# A nanobody interface with an antibiotic biosynthesis monooxygenase

The target was an antibiotic biosynthesis monooxygenase from an Actinomycetota bacterium, possibly a single domain of it: MIVEHALFTIRAGSEADFEAAFEQARLVIATSQGFGSLNLSRCIETPEQYLLLVEWDTLEDHTVGFRESELFVEWRRILSPYFDSLPEVTHFTPLTRS

The starting binder was a nanobody of 121 residues: QVQLVESGGGLVQAGGSLRLSCAASGFLSSDTVYRWYRQAPGKEREWVAAIIWKNGKTYYADSVKGRFTISRDNAKNTVYLQMNSLKPEDTAVYYCNVINLLDGSYFEQYWGQGTQVTVSA

Predicted structure:
Amino acid sequence: MIVEHALFTIRAGSEADFEAAFEQARLVIATSQGFGSLNLSRCIETPEQYLLLVEWDTLEDHTVGFRESELFVEWRRILSPYFDSLPEVTHFTPLTRS
Amino acid sequence: QVQLVESGGGLVQAGGSLRLSCAASGFLSSDTVYRWYRQAPGKEREWVAAIIWKNGKTYYADSVKGRFTISRDNAKNTVYLQMNSLKPEDTAVYYCNVINLLDGSYFEQYWGQGTQVTVSA
């Protein structure tokens, strides 16, 4: 199990619309092979930034299975109208769990 | 607690068809996703198809596109997998999976116990 870390920067004034669009997008990503869970959080210090954490069974479930699929095309269609810049995406191996 | 019961498996000749059902009981939100997985002996579990409950949008693995169709019946709270043009390679235990997306970041995941599909030459 790995954690996707995605940082979104949203166009000023589009935050509420982005949050509403995300309700649809989360259903899309949840159909994906290896999807485990997600959490979306808004940055307190920089309110146009959002942190998405996604648990995947494997790195390749995200980077190949999701990113190279029709699911990713739909994900981008729903969310990209609100992006101010390209999302910053990295991946982590969890060292602690609870 | 949500319970998932798969049915419709069996033995069929290559080129034949089967329809699998996944009946859900218990509470599911409107934000629910069903997935079908399969596992052949000695192999990793493989994703097959998925449907978003509220809008009926569907997704398929490349290995089954054009042969398998996932669908829903709102009245019966049931999801189907229609499997056509079956091949020996489709032989597996088929599992229904549900992601129940609740408010905020809360979610629940449930698995059925599986139904055997055997495709003979």
């Amino acid at each position: 199990m790995i954690v996707e870390h995605a940082l979104f920067t949203i166009r000023a004034g589009s935050e509420a619309d982005f949050e509403a669009a995300f309700e649809q997008a989360r259903l899309v990503i949840a159909t994906s092979q290896g999807f485990g869970s997600l959490n979306l959080s808004r940055c307190i210090e920089t309110p146009e930034q959002y942190l998405l954490l996604v648990e995947w069974d494997t790195l390749e479930d995200h980077t190949v299975g999701f990113r190279e699929s029709e699911l990713f095309v739909e994900w981008r269609r729903i969310l990209s109208p609100y992006f101010d810049s390209l999302p910053e995406v990295t991946h982590f191996t969890p060292l602690t769990r609870s | 607690q949500v319970q998932l019961v798969e049915s419709g498996g069996g033995l069929v000749q290559a080129g034949g068809s089967l329809r699998l059902s996944c009946a859900a009981s218990g509470f599911l939100s409107s934000d629910t996703v069903y997935r079908w997985y399969r596992q052949a002996p000695g192999k990793e579990r493989e994703w097959v198809a998925a449907i978003i409950w509220k809008n009926g949008k569907t997704y398929y693995a490349d290995s089954v596109k054009g042969r398998f169709t996932i669908s829903r019946d709102n009245a019966k709270n049931t999801v189907y997998l229609q499997m056509n043009s079956l091949k020996p390679e489709d032989t597996a235990v088929y599992y229904c999976n549900v992601i129940n997306l609740l408010d905020g970041s809360y979610f629940e995941q449930y698995w059925g116990q599986g139904t055997q599909v055997t495709v003979s030459a």

The site spanned a target helix carrying Glu19, Glu23, Arg26, Leu27, Ala30 and Thr31, a loop containing Gln33 and Phe35, and a strand from Gly36 to Leu40. Leu71 contributed from another helix. The nanobody's CDR1 and CDR2 lay mainly on the first helix, while CDR3 reached both helix and strand.

Every structure and outcome here comes from computation, and no affinity was measured. Each design was built on and compared with the reference, the best design up to that point. Changed residues are always the binder's, and numbering is sequential along each chain rather than by an antibody scheme.

## The helix face

The first design had glutamate in place of Tyr59, which rested on target Thr31 and Leu71, and tryptophan in place of Leu101, which lay against target Arg26. Predicted affinity fell sharply. No reliable pose emerged, so neither change could be singled out.

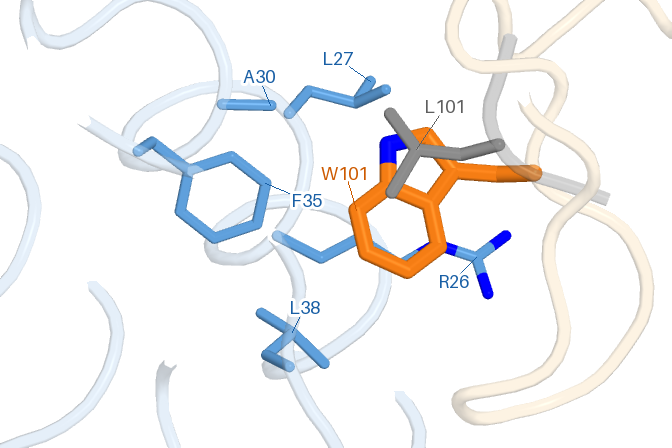
Tryptophan in place of Leu101 near target Arg26, Leu27, Ala30, Phe35 and Leu38, with the old side chain gray, the new one orange and the target blue. In every panel, a dashed line is a polar contact in that particular model; the discussion ignores those that don't recur across predictions.

Phenylalanine in place of Val33 altered a residue nestled against target Leu27, Ala30 and Thr31. This was predicted to impair binding severely, and the binder's placement became uncertain. A ring probably needs more room than this close approach to the helix allows.

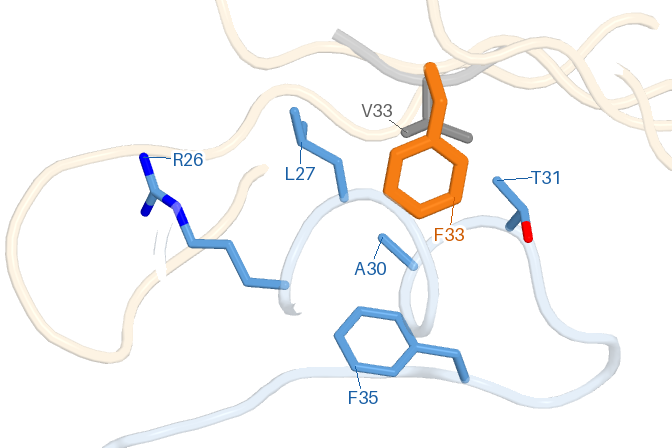
Phenylalanine in place of Val33, laid onto the reference pose beside target Leu27, Ala30 and Thr31.

The next design combined threonine in place of Asp31, methionine in place of Ile52 and serine in place of Tyr59. Asp31 had formed a salt bridge with target Arg26 and touched Leu27, close to the like charge of Glu23. Ile52 had covered target Leu27, Val28 and Thr31, next to Tyr59's patch. Predicted affinity dropped steeply, without a dependable pose. Losing the salt bridge or the shape of either packing residue could have been responsible.

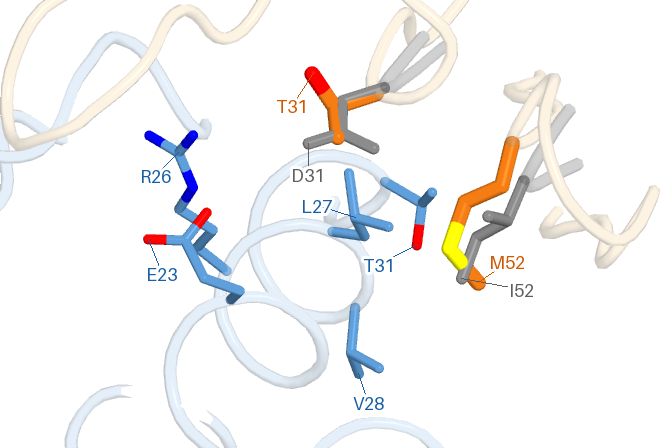
Methionine in place of Ile52 and threonine in place of Asp31, with target Glu23, Arg26, Leu27, Val28 and Thr31.

In CDR3, one design carried tryptophan in place of Leu101, proline in place of Leu102 and leucine in place of Gly104. All three original residues met target Arg26, the first by packing and the others through backbone hydrogen bonds. The set was predicted to improve binding and became the reference.

Trp101 spread over target Arg26, Leu27, Ala30 and Leu38, Leu104 kept the backbone bond, and Pro102 made no lasting contact. Binder Asp31 and Arg35 lost some contacts. The broad indole plausibly covered more nonpolar surface, and proline may have stiffened the loop. Tryptophan had also been in the first design, however, and cannot take the credit alone.

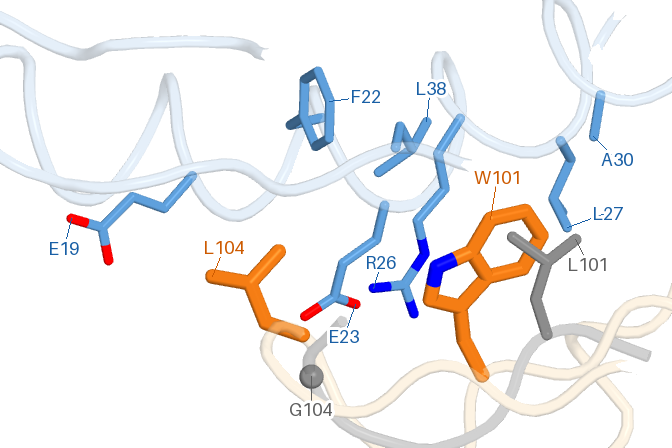
Tryptophan in place of Leu101 and leucine in place of Gly104, with target Glu19, Phe22, Arg26, Leu27, Ala30 and Leu38.

## The loop, the strand and their neighbors

Isoleucine in place of Arg35 was paired with histidine in place of Lys57. The arginine had hydrogen-bonded to the backbone of target Phe35, whereas the lysine only grazed target Glu74. Predicted affinity fell a long way, and no convincing complex formed. Isoleucine's side chain cannot donate a hydrogen bond, making it the likelier cause.

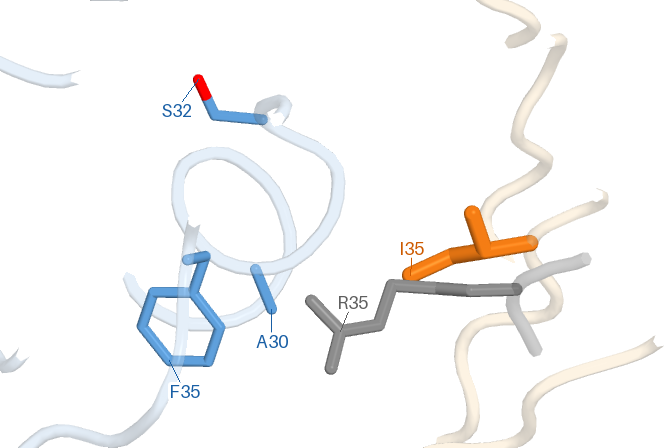
Isoleucine in place of Arg35, with target Ala30, Ser32 and Phe35.

Another design put leucine in place of Ala50, which sat against target Thr31, and tyrosine in place of Gln109, which bonded to the backbone of target Gly36. It was predicted to impair binding greatly and left the pose unresolved. Either larger side chain may have crowded a close contact.

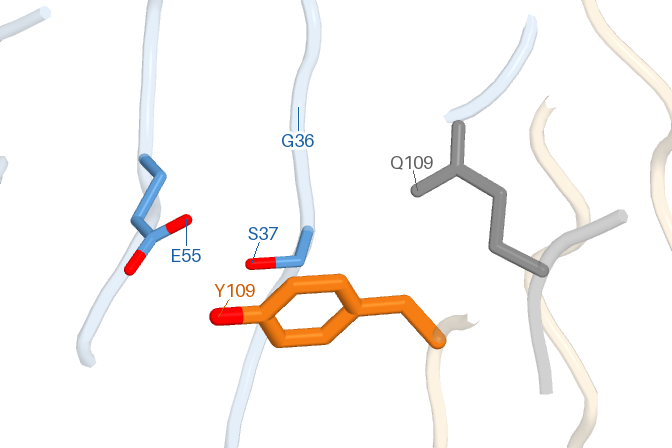
Tyrosine in place of Gln109, with target Gly36, Ser37 and Glu55.

Tyrosine in place of Asp31, leucine in place of Tyr59 and leucine in place of Ile99 were tried together. The original residues had met the target at Arg26, at Thr31 and Leu71, and at Phe35, respectively. A large fall in predicted affinity followed. With no trustworthy pose, the lost charge could not be separated from the altered packing.

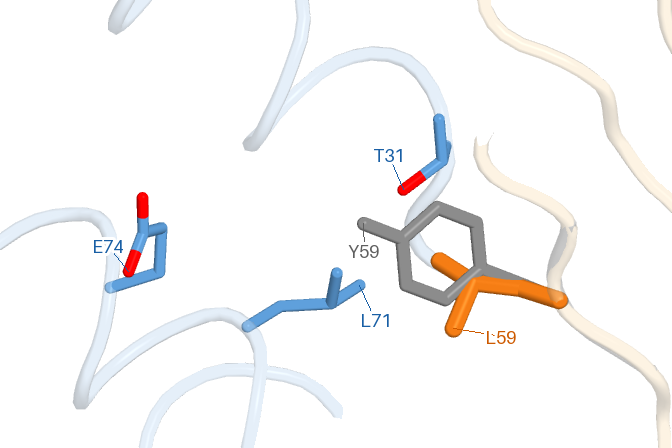
Leucine in place of Tyr59, with target Thr31, Leu71 and Glu74.

Leucine in place of Ala50 returned, now with leucine in place of Lys57 and methionine in place of Trp101. These positions had touched the target at Thr31, faintly at Glu74, and across the patch from Arg26 to Leu38. Predicted affinity again fell heavily, with no settled pose. Both designs containing Leu50 had now lost ground, which hinted at limited room, although the missing indole could also explain this result.

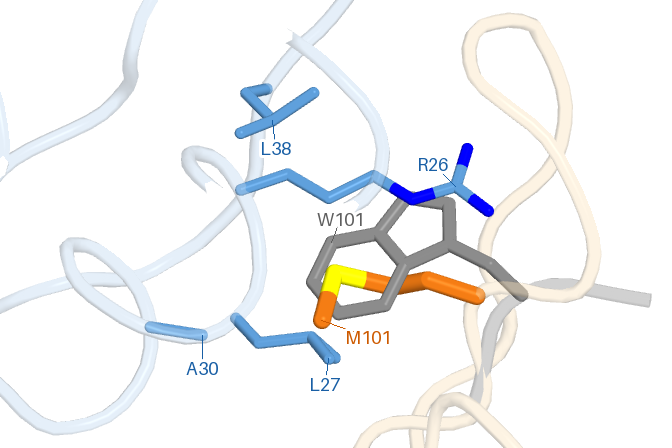
Methionine in place of Trp101, laid onto the reference pose with target Arg26, Leu27, Ala30 and Leu38.

Threonine in place of Phe107 changed a residue lying on Ser37 of the target strand. Predicted affinity rose, and the change was carried forward. Thr107 kept that contact and added a hydrogen bond to the backbone of target Leu38. Binder Ile99 also reached target Ala30, and Trp101 reached target Phe35. An exposed strand edge offers polar backbone groups, which probably suited a small hydroxyl-bearing residue better than a ring.

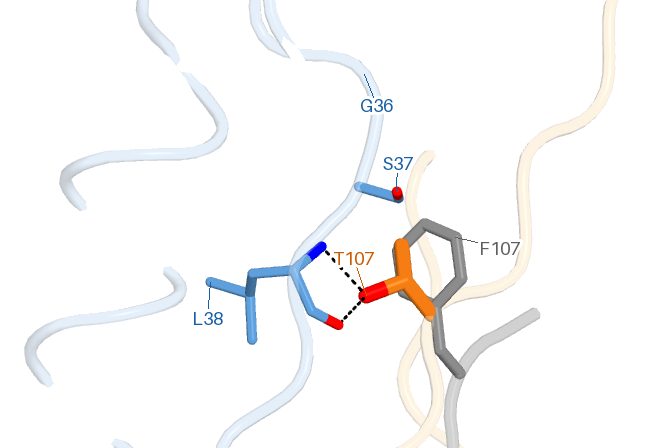
Threonine in place of Phe107, with target Gly36, Ser37 and Leu38.

Glutamine in place of Arg35 was tested alone. In this reference, the arginine bonded to the backbone of target Ala30, Ser32 and Phe35. The change was predicted to impair binding severely, and no pose could be trusted. Polarity alone appeared insufficient, perhaps because the carbonyls at the helix end needed arginine's reach and positive charge.

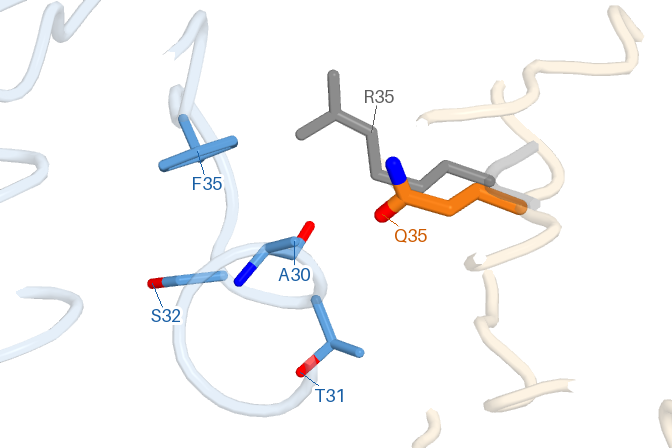
Glutamine in place of Arg35, with target Ala30, Thr31, Ser32 and Phe35.

## The flanks of the helix

Glutamate in place of Tyr59, the residue on target Thr31 and Leu71, was then tried by itself. It was predicted to improve binding and joined the reference. Glu59 touched the same residues. Elsewhere, binder Asp31 regained target Leu27 and Leu104 met target Glu19, while Ile99 left target Ala30.

The ring was evidently dispensable here, but the contacts do not explain the gain. Both changes from the first design now sat in an improved binder, suggesting that their effects depended on the surrounding sequence.

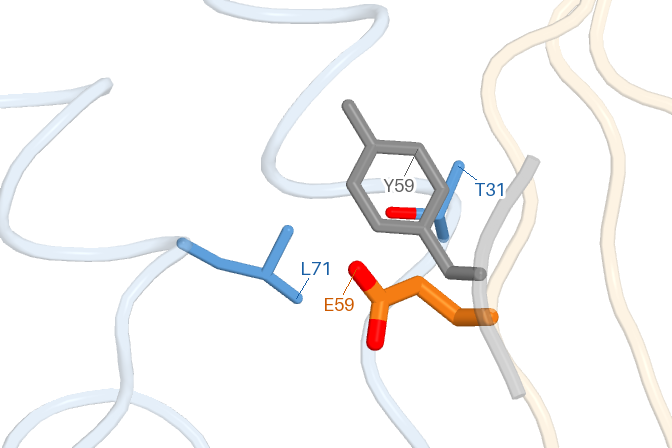
Glutamate in place of Tyr59, with target Thr31 and Leu71.

Arginine in place of Leu104 put a positive charge where leucine had leaned on target Glu19. Predicted affinity fell sharply. Arg104 did form a salt bridge with target Glu23, but the backbone bonds from binder Asp103 to target Arg26 and from binder Ser105 to target Asn39 disappeared. The new pairing may have pulled the loop out of position.

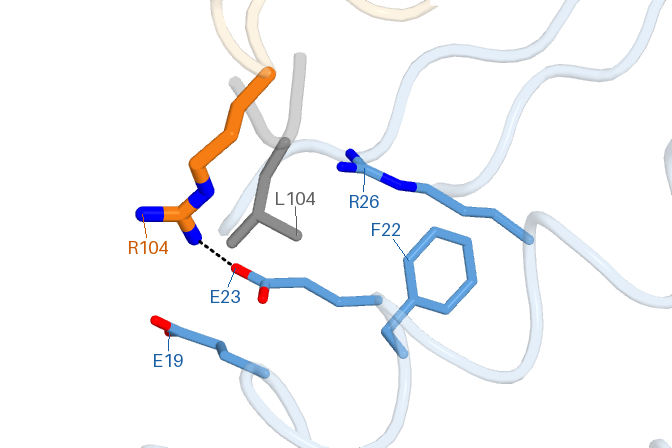
Arginine in place of Leu104, with target Glu19, Phe22, Glu23 and Arg26.

Proline in place of Leu104 altered the same contact with target Glu19. It too was predicted to impair binding greatly. Pro104 only brushed target Arg26, binder Asp103 lost its bond to that residue, and CDR1 packing on the helix thinned. Proline's constrained backbone and short reach probably disturbed the loop's fit.

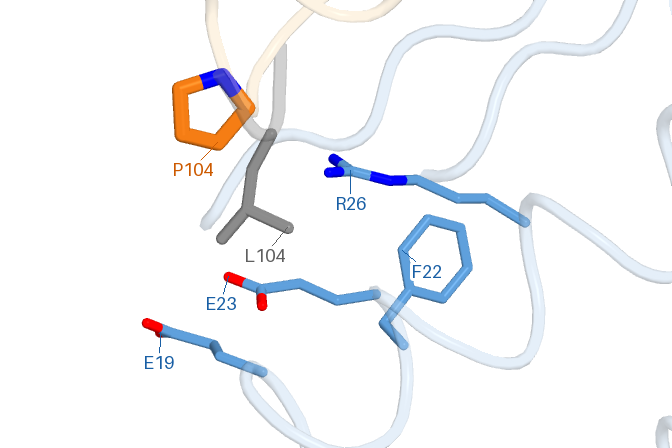
Proline in place of Leu104, with target Glu19, Phe22, Glu23 and Arg26.

Asparagine in place of Asp31 came with leucine in place of Ile52. The aspartate had touched target Leu27 near Glu23, and the isoleucine had spanned target Leu27 and Thr31. The fall in predicted affinity was large. Both new residues still met Leu27, but Leu52 missed Thr31. Isoleucine's branching may have fitted the helix better, though the lost charge could also have mattered.

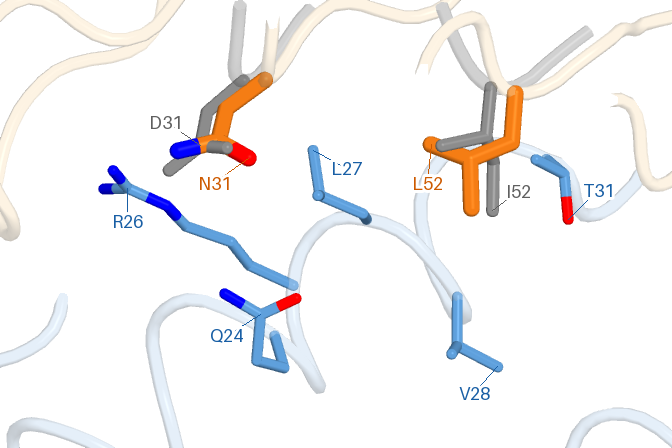
Leucine in place of Ile52 and asparagine in place of Asp31, with target Arg26, Leu27, Val28 and Thr31.

A further design had asparagine in place of Lys54, which bonded to target Gln24 and lay across Leu27, and threonine in place of Ile99, which packed against target Phe35. Predicted affinity dropped markedly. Both shorter residues scarcely reached their packing partners, and CDR1 lost helix contacts, although binder Leu104 gained target Phe22. Reduced nonpolar coverage was a likely cause.

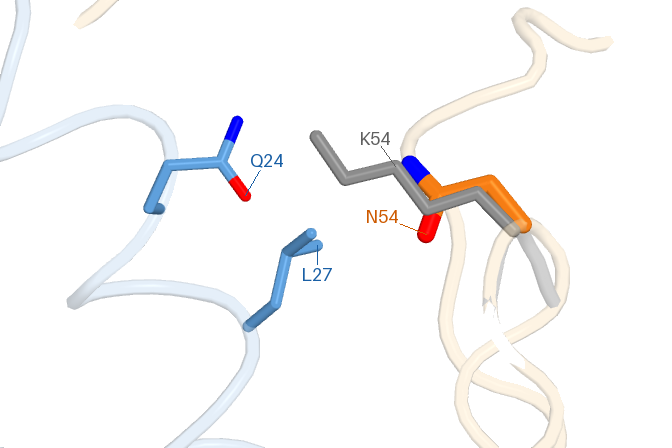
Asparagine in place of Lys54, with target Gln24 and Leu27.

## CDR3 between helix and strand

Asparagine in place of Ser105 changed a residue whose backbone bonded to target Asn39. This was predicted to impair binding, though less drastically than the earlier losses. Asn105 bonded to the backbone of target Leu40 instead, while binder Leu104 left target Glu19 and Asp31 left target Leu27. The larger side chain may have shifted the loop.

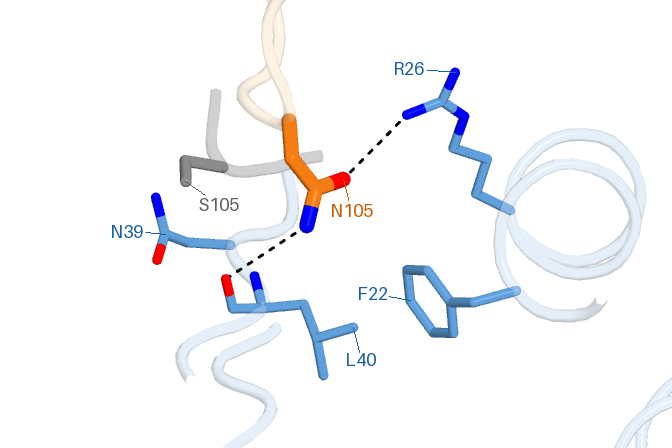
Asparagine in place of Ser105, with target Phe22, Arg26, Asn39 and Leu40.

Glutamate in place of Asp31 was combined with asparagine in place of Asp103. The former aspartate touched target Leu27 near Glu23, and the latter bonded through its backbone to target Arg26. Predicted affinity rose, making this the reference. Asn103 kept its bond, while Glu31 stayed near Glu23 and lost Leu27. These contacts offer no clear explanation, although removing a negative charge near the helix's glutamates might have helped.

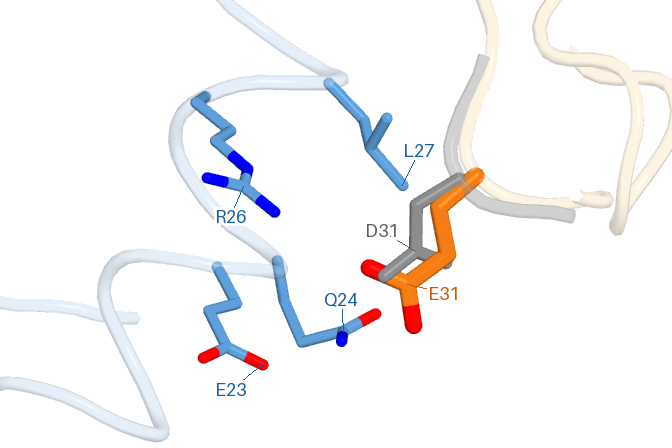
Glutamate in place of Asp31, with target Glu23, Gln24, Arg26 and Leu27.

Asparagine in place of Arg35 accompanied serine in place of Thr107. The arginine had bonded to the backbone of target Phe35, while the threonine touched target Ser37 and bonded to Leu38. The pair was predicted to impair binding severely, despite some new contacts elsewhere. Asn35 bonded to the backbone of target Ala30 instead, Ser107 held Leu38 but lost Ser37, and binder Gln109 released target Gly36. Given the glutamine result, losing arginine was the stronger suspect.

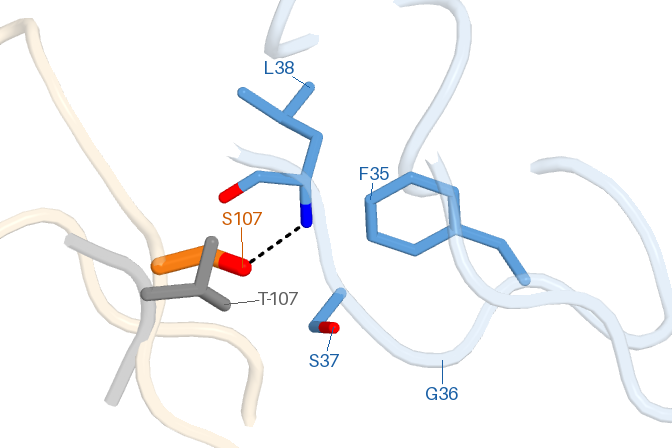
Serine in place of Thr107, with target Phe35, Gly36, Ser37 and Leu38.

Tyrosine in place of Leu104 changed a residue that touched target Glu19 and now also paired with the backbone of target Leu40. Predicted affinity fell steeply. Tyr104 hydrogen-bonded to Glu19 and packed against target Phe22, Glu23 and Arg26, and its neighbors gained strand contacts. Binder Val33, however, lost target Leu27 and Ala30. The ring may have gained its contacts by tilting the nanobody away from the central helix patch.

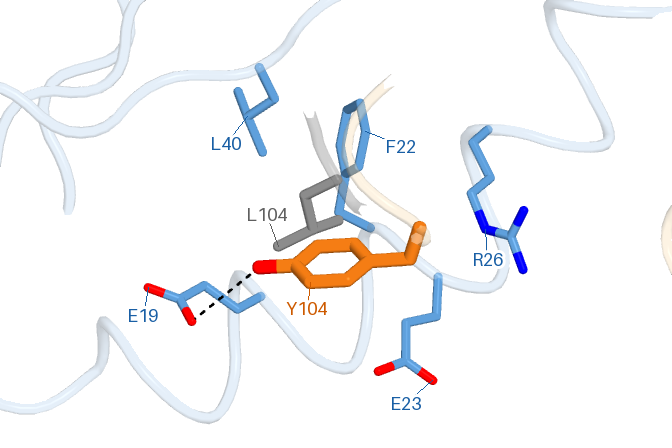
Tyrosine in place of Leu104, with target Glu19, Phe22, Glu23, Arg26 and Leu40.

## What the predictions favor

The best design carried Glu31, Glu59, Trp101, Pro102, Asn103, Leu104 and Thr107. Its interface was modelled with confidence, and its predicted affinity was far above that of the starting nanobody.

Its sequence was: QVQLVESGGGLVQAGGSLRLSCAASGFLSSETVYRWYRQAPGKEREWVAAIIWKNGKTEYADSVKGRFTISRDNAKNTVYLQMNSLKPEDTAVYYCNVINWPNLSYTEQYWGQGTQVTVSA

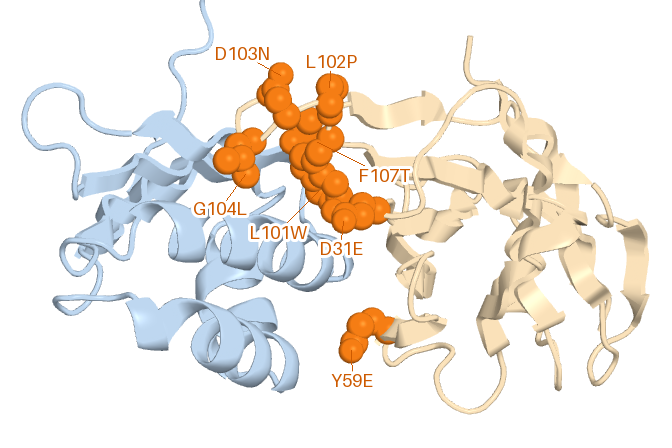
The final complex, with the target pale blue, the binder pale orange and the side chains that differ from the start shown as orange spheres.

The predictions favor close, compact packing on target Leu27, Ala30 and Thr31, supplied by binder Val33, Ala50 and Ile52. Around that core, the best design used the long chain of Lys54 to reach target Gln24, Ile99 to cover target Phe35, and the broad ring of Trp101 to bridge helix and loop. Of these positions, only 33 was tested alone. Glutamate was preferred to tyrosine at binder position 59, while the evidence for Glu31, Pro102 and Asn103 came only from combinations.

The target's exposed backbone called for well-placed hydrogen bonds. The predictions favor arginine at binder position 35 for the loop, and small hydroxyl-bearing residues along the strand, serine at 105 and threonine at 107, with Gln109 beside them. At 104 they favor leucine, a medium-sized aliphatic side chain, over arginine, proline or tyrosine. They argue against a ring at 33, against shortening Arg35, and against adding a salt bridge or extra packing at the edge when it costs the central packing or the backbone bonds of CDR3.